The target is a DUF695 domain-containing protein from Streptococcus.

Target sequence: MTYEFCLEYGTYPLKNVLADLDEGNEAPDFIKGNTDLVEKLDRLNNHFHQLFLVIESQFFFVGHDKPELLALVKKEHSEIVTILEKDYPNETIKIERFYWE

Starting nanobody, numbered sequentially along the chain: QLQLVETGGGLVKPGGSLRLSCVVSGFRISGYAMAWVRQAPGKELEWVSSIIVNRGSTYYEDSVKGRFTISTDNAKNTLYLQMSSLKPEDTAVYYCARALGSDIPSEYWGQGTQVTVSS

This is the structural model for those sequences.
């Protein structure tokens, strides 16, 4: 089973990359018992999506106009990376860098 | 390994049509936002269209609205761009990409397909 931690618009940041269904919109089963991590992922995802402006059939990354929120998202991303490396070292998780700049 | 491969580019006269395809391996497109971007000679990358695949939500840059249609065939793990009423200013290399951003890792980009609109 291959998992990815990656911030992308319209999807949950930790997901099974081989899943076709709505699994990309919710926390994977192997972390659901870790309620603290799930809360951190939910907050990160919510803050990340506030970096986008959607107008009709267009959307824009607006993180440059919200530098404090952008910095918070980068910090929350880094904190979760640390937790995944520490608490889930035996899971196959591809950890992607924050590339929204 | 992750791979995105664009095909369907070519030379076409103004007013013509082309259909671009992007075959994806290594991840299921249904879990992602997928995009087409383009780069004209000497110009910066320009976002063209996006789709949030599991929701079917589509987004278009203003200059292509009504002329271009983004779609997927999830069984084939393939992204499409149907281009109609092509203009010389649509001339560019077209890339398919996972997610929208200027600093997307290279493995989430295709190699591109050339579209040339000329008399």
């Amino acid at each position: 089973m291959t998992y990815e931690f990656c911030l992308e618009y319209g999807t949950y940041p930790l997901k099974n990359v081989l899943a076709d269904l709505d699994e990309g919109n919710e926390a994977p089963d192997f972390i659901k018992g870790n309620t603290d991590l799930v809360e951190k992922l939910d907050r990160l995802n919510n803050h990340f999506h506030q970096l986008f402006l959607v107008i009709e059939s267009q959307f824009f990354f607006v993180g440059h106009d919200k530098p404090e929120l952008l910095a918070l998202v980068k910090k929350e991303h880094s904190e979760i990376v640390t937790i995944l490396e520490k608490d889930y070292p035996n899971e196959t998780i591809k950890i992607e860098r924050f590339y929204w700049e | 390994q992750l791979q995105l491969v664009e095909t369907g580019g070519g030379l076409v006269k103004p007013g013509g049509s082309l259909r671009l395809s992007c075959v994806v391996s290594g991840f299921r497109i249904s879990g992602y936002a997928m995009a087409w971007v383009r780069q004209a000679p000497g110009k910066e990358l320009e976002w063209v269209s996006s789709i949030i695949v599991n929701r079917g939500s589509t987004y278009y840059e203003d200059s292509v609205k009504g002329r271009f249609t983004i779609s997927t065939d999830n069984a084939k793990n393939t992204l499409y761009l149907q281009m109609s009423s092509l203009k010389p200013e649509d001339t560019a290399v077209y890339y398919c990409a996972r997610a929208l951003g200027s600093d997307i890792p290279s493995e989430y980009w295709g190699q591109g397909t050339q579209v040339t609109v000329s008399s």

All structures and effects on binding described here are computed, not measured.

## Mutant 1: D103G

In the starting design, our first parent, D103 of the binder's CDR3 loop makes a salt bridge and a backbone hydrogen bond with target R97. With D103G, predicted binding suffers. The mutant cannot be placed reliably on the target, perhaps because glycine both removes the charge pair and loosens the loop.

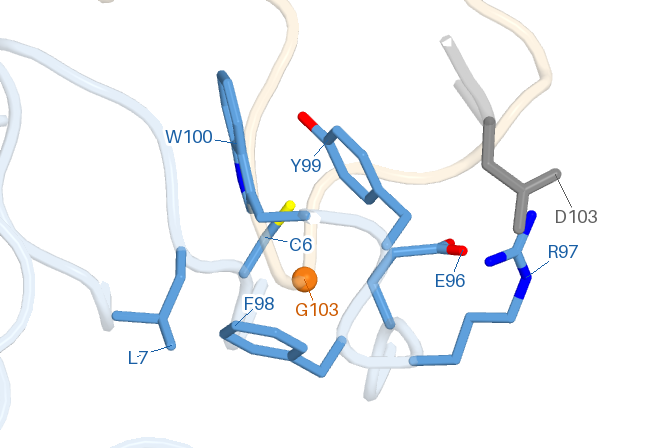
D103G on the parent's pose, with the old side chain in gray, the new residue in orange, and target residues including R97 and Y99 in blue. Here and below, any dashes link polar atoms that lie close in one sampled model; the text counts only contacts that most of the models share.

## Mutant 2: P105W

Further along CDR3, P105 rests against target E96 and Y99. Carrying P105W, the nanobody is expected to be a weaker binder than the parent. No dependable model of the complex emerges. Tryptophan may be too bulky here, and it lacks proline's restraint on the backbone.

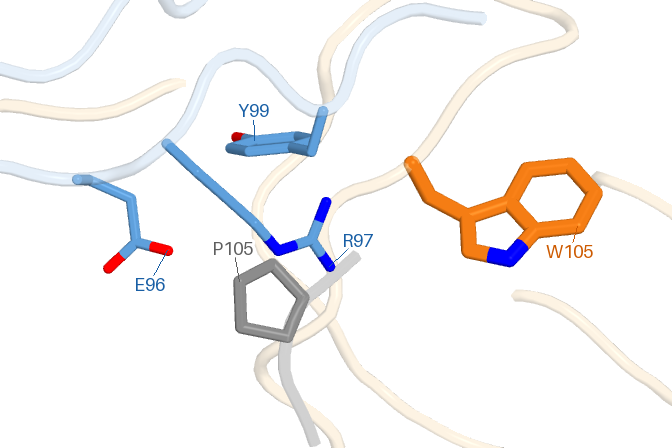
P105W laid onto the parent's pose beside target E96, R97 and Y99.

## Mutant 3: P105S

P105S puts a small polar residue in place of the same proline, next to target E96 and Y99. What this does to predicted binding is weaken it. The pose is again uncertain. Since large and small replacements both fall short, proline's shape or rigidity probably matters.

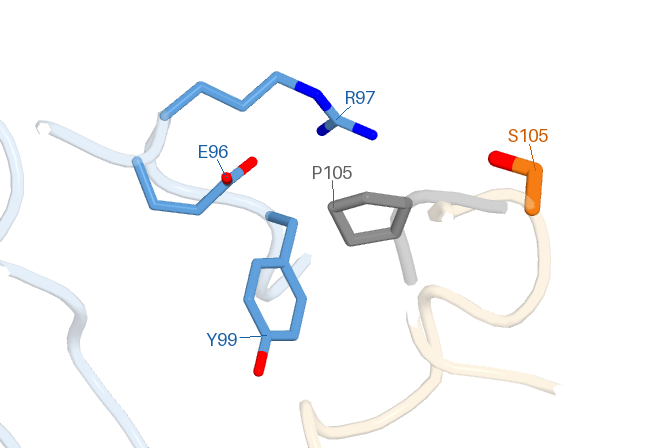
P105S laid onto the parent's pose beside target E96, R97 and Y99.

## Mutant 4: Y32R

In the binder's CDR1, Y32 lies against target K15. The takeaway for Y32R is that predicted binding improves, and this mutant becomes the parent.

The arginine forms salt bridges with target E4 and E8 and touches L21. Pairing with two carboxylates plausibly outweighs repulsion from nearby target K15. Other contacts shift too: binder S30 and R55 gain hydrogen bonds to the target backbone, while binder G31 and Y108 lose theirs to target T11 and K94, respectively.

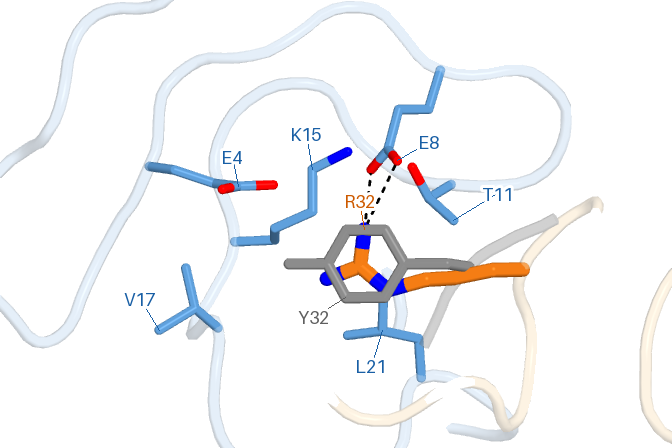
Y32R with target E4, E8, K15 and L21.

## Mutant 5: Y108S

Binder Y108, in CDR3, hydrogen-bonds to target E96 and leans on both E96 and Y99. Assuming the binder acquires Y108S, the complex is predicted to be less stable. Serine keeps no consistent contact with the target. It retains a hydroxyl, but presumably cannot reach far enough without the ring.

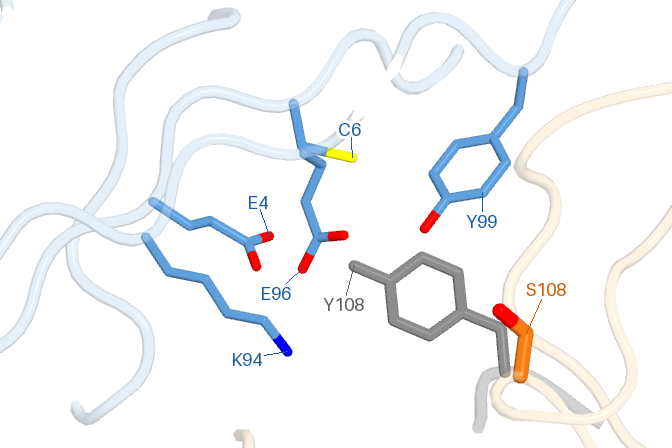
Y108S with target K94, E96 and Y99.

## Mutant 6: R32D

R32D reverses the charge of the binder residue that pairs with target E4 and E8 and touches L21. Predicted binding suffers severely. No reliable pose is found, but a likely cause is that aspartate repels the two glutamates that arginine attracts.

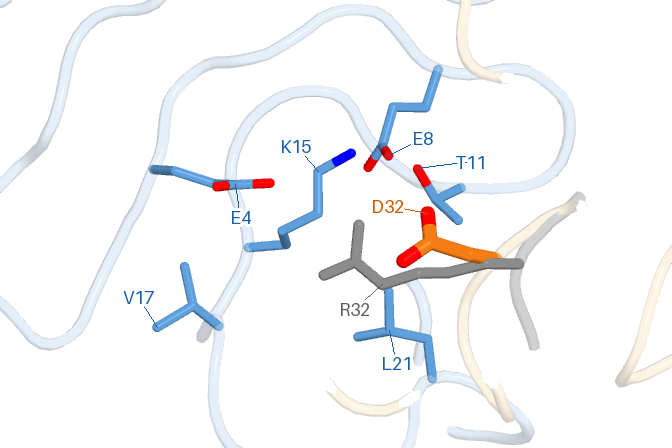
R32D laid onto the parent's pose near target E4, E8 and K15.

## Mutant 7: G31N

Binder G31, in CDR1, makes a backbone hydrogen bond to target D22. Carrying G31N, the nanobody is predicted to bind more weakly than the parent.

Asparagine touches target K15 and hydrogen-bonds to the backbone at N16 and A19. Among other shifts, however, binder S30 and R32 both lose hold of target L21. The added side chain seems to win its contacts at its neighbors' expense.

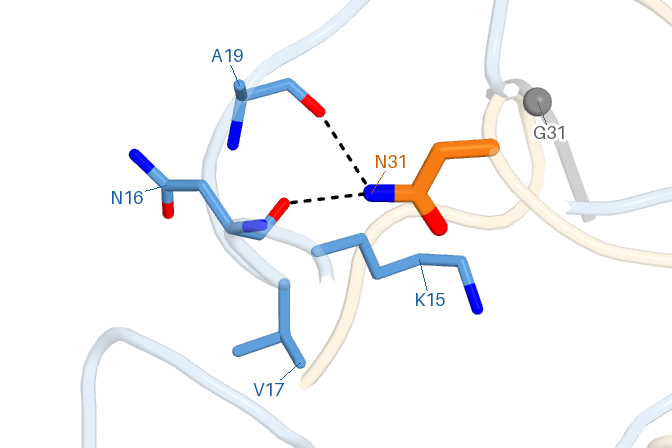
G31N near target K15, N16 and A19, with the parent laid onto the mutant's pose.

## Mutant 8: D103T

D103T places a neutral polar residue where the binder's aspartate pairs with target R97. Its computed effect is to weaken binding. Threonine keeps the backbone hydrogen bond to target R97 and adds a bond to the backbone of Y99, but the salt bridge disappears, as does the bond from binder R55 to target G10. Together with D103G, this suggests that the negative charge is useful.

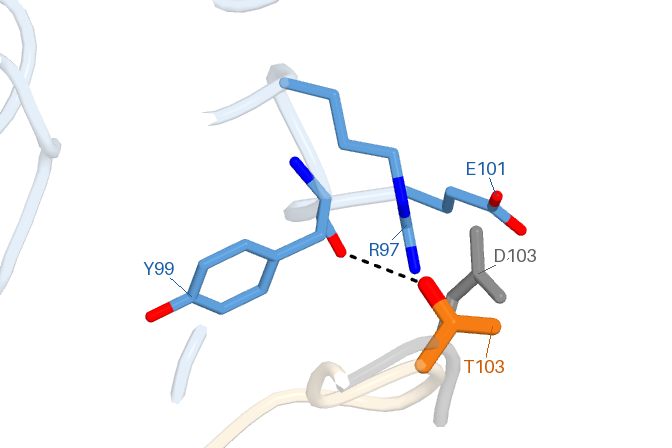
D103T with target R97, Y99 and E101.

## Mutant 9: Y108V

Y108V exchanges the binder's tyrosine, which contacts target E96 and Y99, for a short, branched hydrocarbon. The takeaway is that predicted binding deteriorates sharply. The complex cannot be modelled with confidence, and valine probably supplies neither the reach nor the hydrogen bond that this site favors.

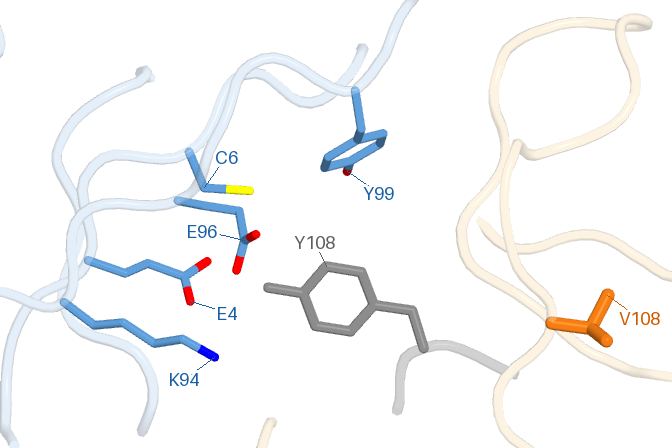
Y108V laid onto the parent's pose near target K94, E96 and Y99.

## Mutant 10: L100V

L100, in the binder's CDR3, makes a hydrophobic contact with target F59. If the binder acquires L100V, the complex is expected to be much less stable. Its geometry is left unresolved. Valine is also hydrophobic, but it is shorter and branches closer to the backbone, so it may miss the ring or distort the loop.

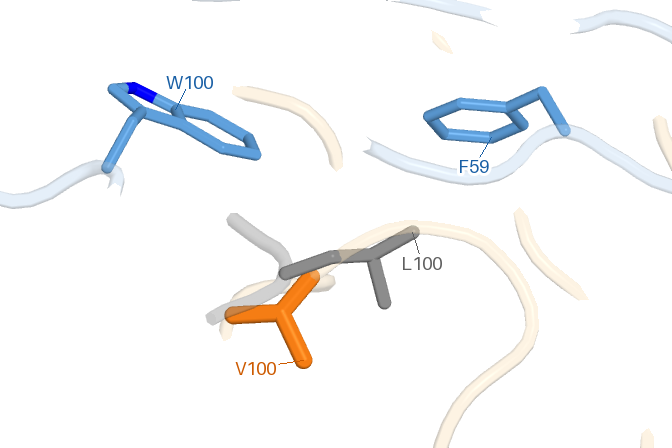
L100V with target F59 and W100.

## Mutant 11: Y108L

Y108L offers target E96 and Y99 a leucine in place of the binder's aromatic ring and hydroxyl. Predicted binding suffers greatly, and no trustworthy pose results. All three replacements point to a preference for tyrosine's long, flat, polar-tipped side chain, although the contacts do not explain why serine costs less than valine or leucine.

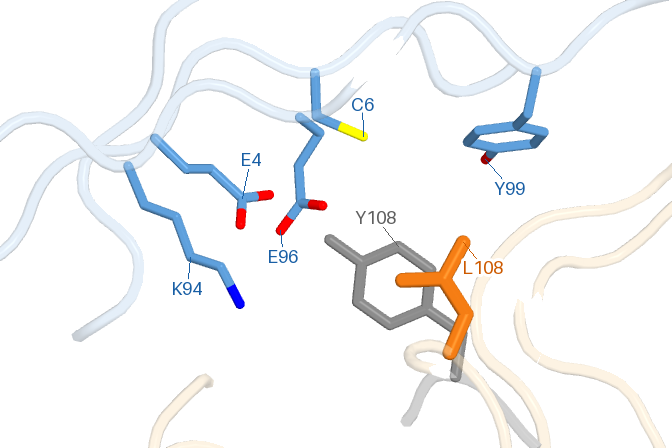
Y108L with target K94, E96 and Y99.

## Mutant 12: R28V

Binder R28, in CDR1, lies along target L18, A19 and D20 and forms a salt bridge with the aspartate. Carrying R28V, the nanobody is predicted to be a far weaker binder than the parent. Its placement is uncertain, but valine likely sacrifices both the charge pair and the packing of a long side chain.

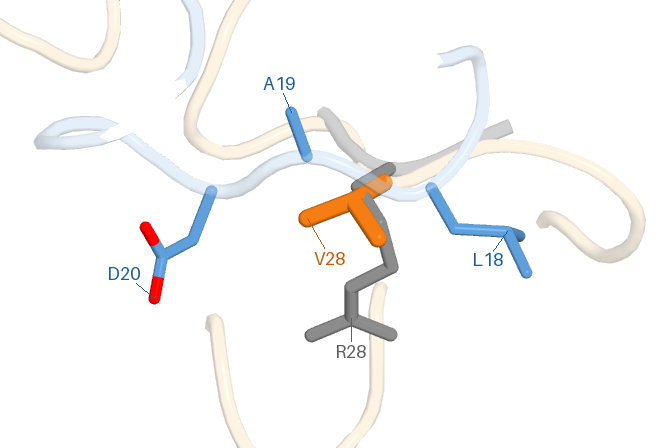
R28V with target L18, A19 and D20.

## Mutant 13: R55I

In the binder's CDR2, R55 sits against target G10 and hydrogen-bonds to its backbone. What R55I does to predicted binding is strengthen it, so the edit joins Y32R in the parent.

Isoleucine only grazes target G10, which hardly explains the gain. The benefit may be indirect: binder R32 gains hydrogen bonds to the target backbone at N16 and A19 and sits clear of target K15, although its salt bridge with target E8 gives way to packing.

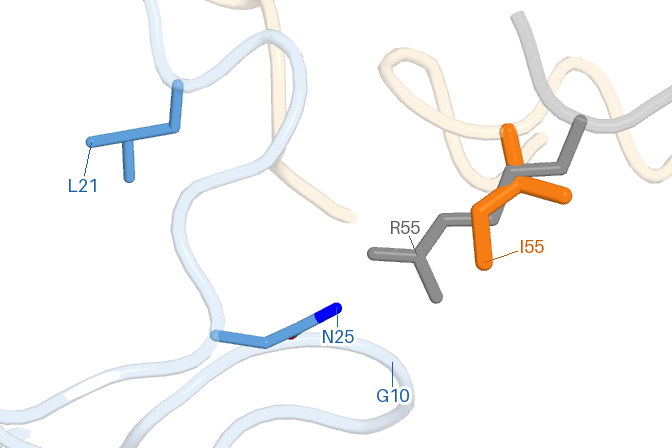
R55I with target G10, L21 and N25.

## Mutant 14: R98H

Binder R98, at the base of CDR3, forms salt bridges with target E4 and E8 despite the like charge of target K15 nearby. The takeaway for R98H is a steep decline in predicted binding. No convincing pose emerges. Histidine is shorter and mostly uncharged at neutral pH, so it probably cannot sustain those bridges.

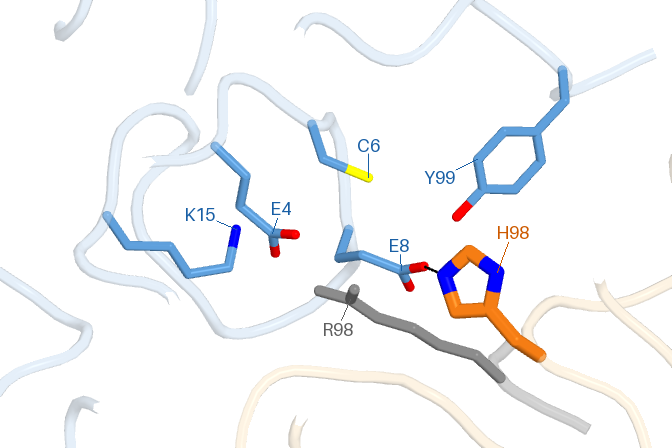
R98H with target E4, E8 and K15.

## Mutant 15: R98L

R98L makes the same binder position, facing target E4 and E8, nonpolar. With this edit, the complex is expected to be far less stable. The binder again has no well-defined placement. As with histidine, the simplest inference is that the acidic patch needs a positive partner.

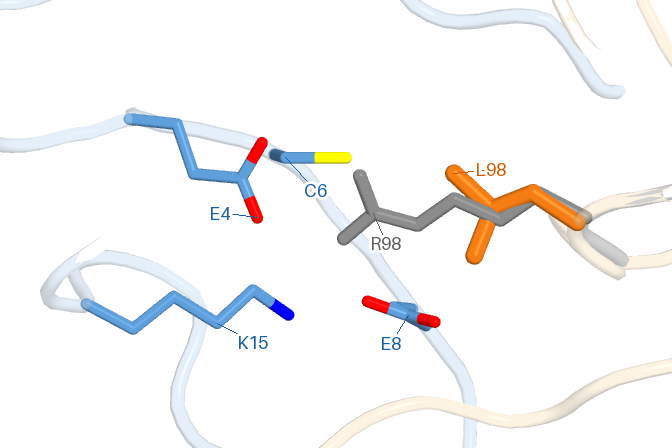
R98L laid onto the parent's pose near target E4, E8 and K15.

## Mutant 16: N54S

Binder N54, in CDR2, hydrogen-bonds to the target backbone at L21, D22 and E23 and rests on the first two. With N54S, predicted binding improves, and the edit is carried forward with Y32R and R55I.

Serine settles against target G10 instead. Binder I52, I55 and Y59 gain packing with target F59, Y9 and Q58, respectively, while a few other contacts lapse. The smaller residue may let CDR2 seat better, repaying the lost hydrogen bonds.

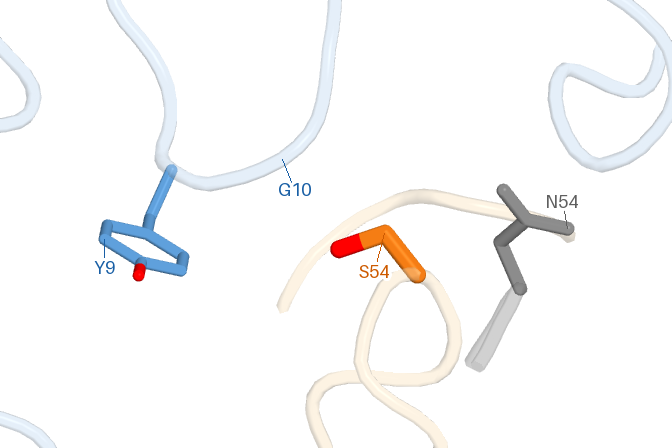
N54S near target Y9 and G10, with the parent laid onto the mutant's pose.

## Mutant 17: G31S

In the current parent, G31 only brushes target T11 and L21. Carrying G31S, the nanobody is expected to be a weaker binder.

Serine adds hydrogen bonds with target T11 and A19, but binder S30 and R32 lose their bonds to the target backbone. Binder R32 regains its salt bridge with target E8 while again approaching target K15. As with G31N, a side chain here appears to unsettle the neighboring residues.

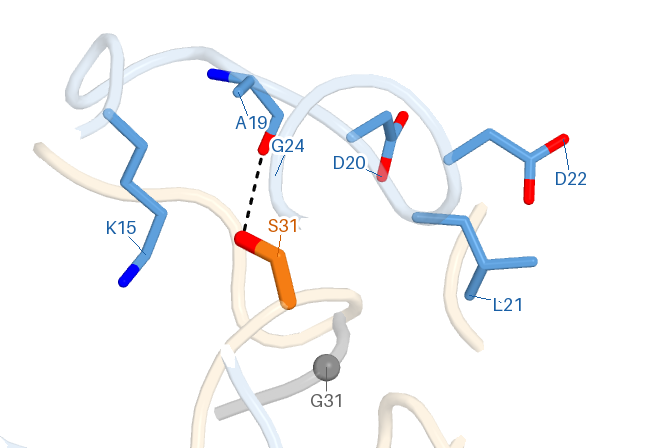
G31S with target K15, A19, D20 and L21.

## Mutant 18: R32L

Binder R32 now pairs with target E4, touches E8 and L21, and hydrogen-bonds to the target backbone at N16 and A19. What R32L does to predicted binding is weaken it greatly.

Leucine merely lies against target K15, as the original tyrosine does, and binder S30, I52 and S54 lose contacts too. Along with R32D, this suggests that the site rewards arginine's positive charge and hydrogen-bond donors.

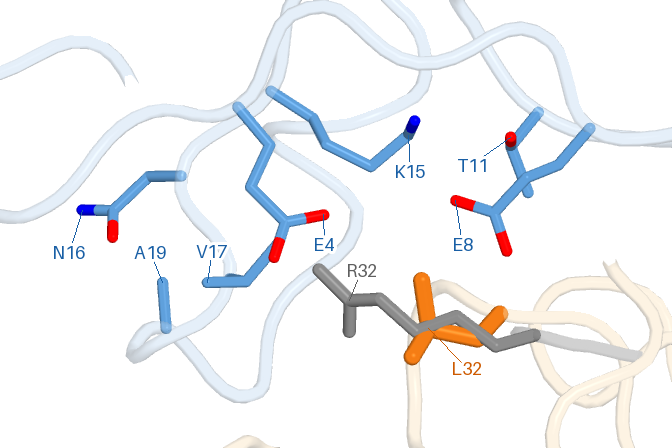
R32L with target E4, E8, K15, N16 and A19.

## What the target favors

The best design carries Y32R, N54S and R55I. It is predicted to bind far better than the starting nanobody, and its interface is modelled with confidence.

Final sequence: QLQLVETGGGLVKPGGSLRLSCVVSGFRISGRAMAWVRQAPGKELEWVSSIIVSIGSTYYEDSVKGRFTISTDNAKNTLYLQMSSLKPEDTAVYYCARALGSDIPSEYWGQGTQVTVSS

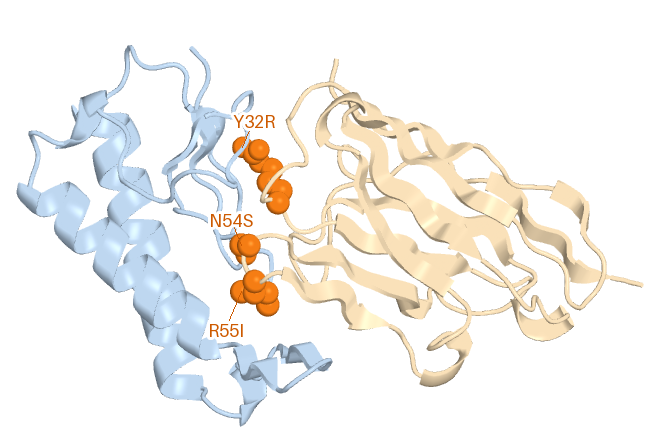
The final complex, with the target in pale blue, the binder in pale orange, and the side chains from Y32R, N54S and R55I as orange spheres.

The predictions favor long, positive side chains at three binder positions: R32 and R98 at the target's acidic E4 and E8, and R28 at target D20. Every replacement tried for these arginines brings a large predicted loss. Glycine is preferred at binder position 31, apparently because it lets S30 and R32 reach the target backbone.

In CDR3, the models favor binder L100, P105 and Y108, which in the final complex supply a leucine's reach, a rigid ring and a hydrogen-bonding aromatic along the target segment from K94 to W100. Aspartate is preferred at binder position 103 in the earlier parents, although its salt bridge is not among the final contacts. In CDR2, a small serine at 54 and a hydrophobic isoleucine at 55 suit target G10 and Y9.

The edits to avoid, on these predictions, are those that neutralize or reverse the paired charges, add a side chain at binder position 31, replace P105, or shorten L100 or Y108. A new hydrogen bond is not sufficient grounds for keeping an edit, because neighboring residues may lose more than the edited one gains.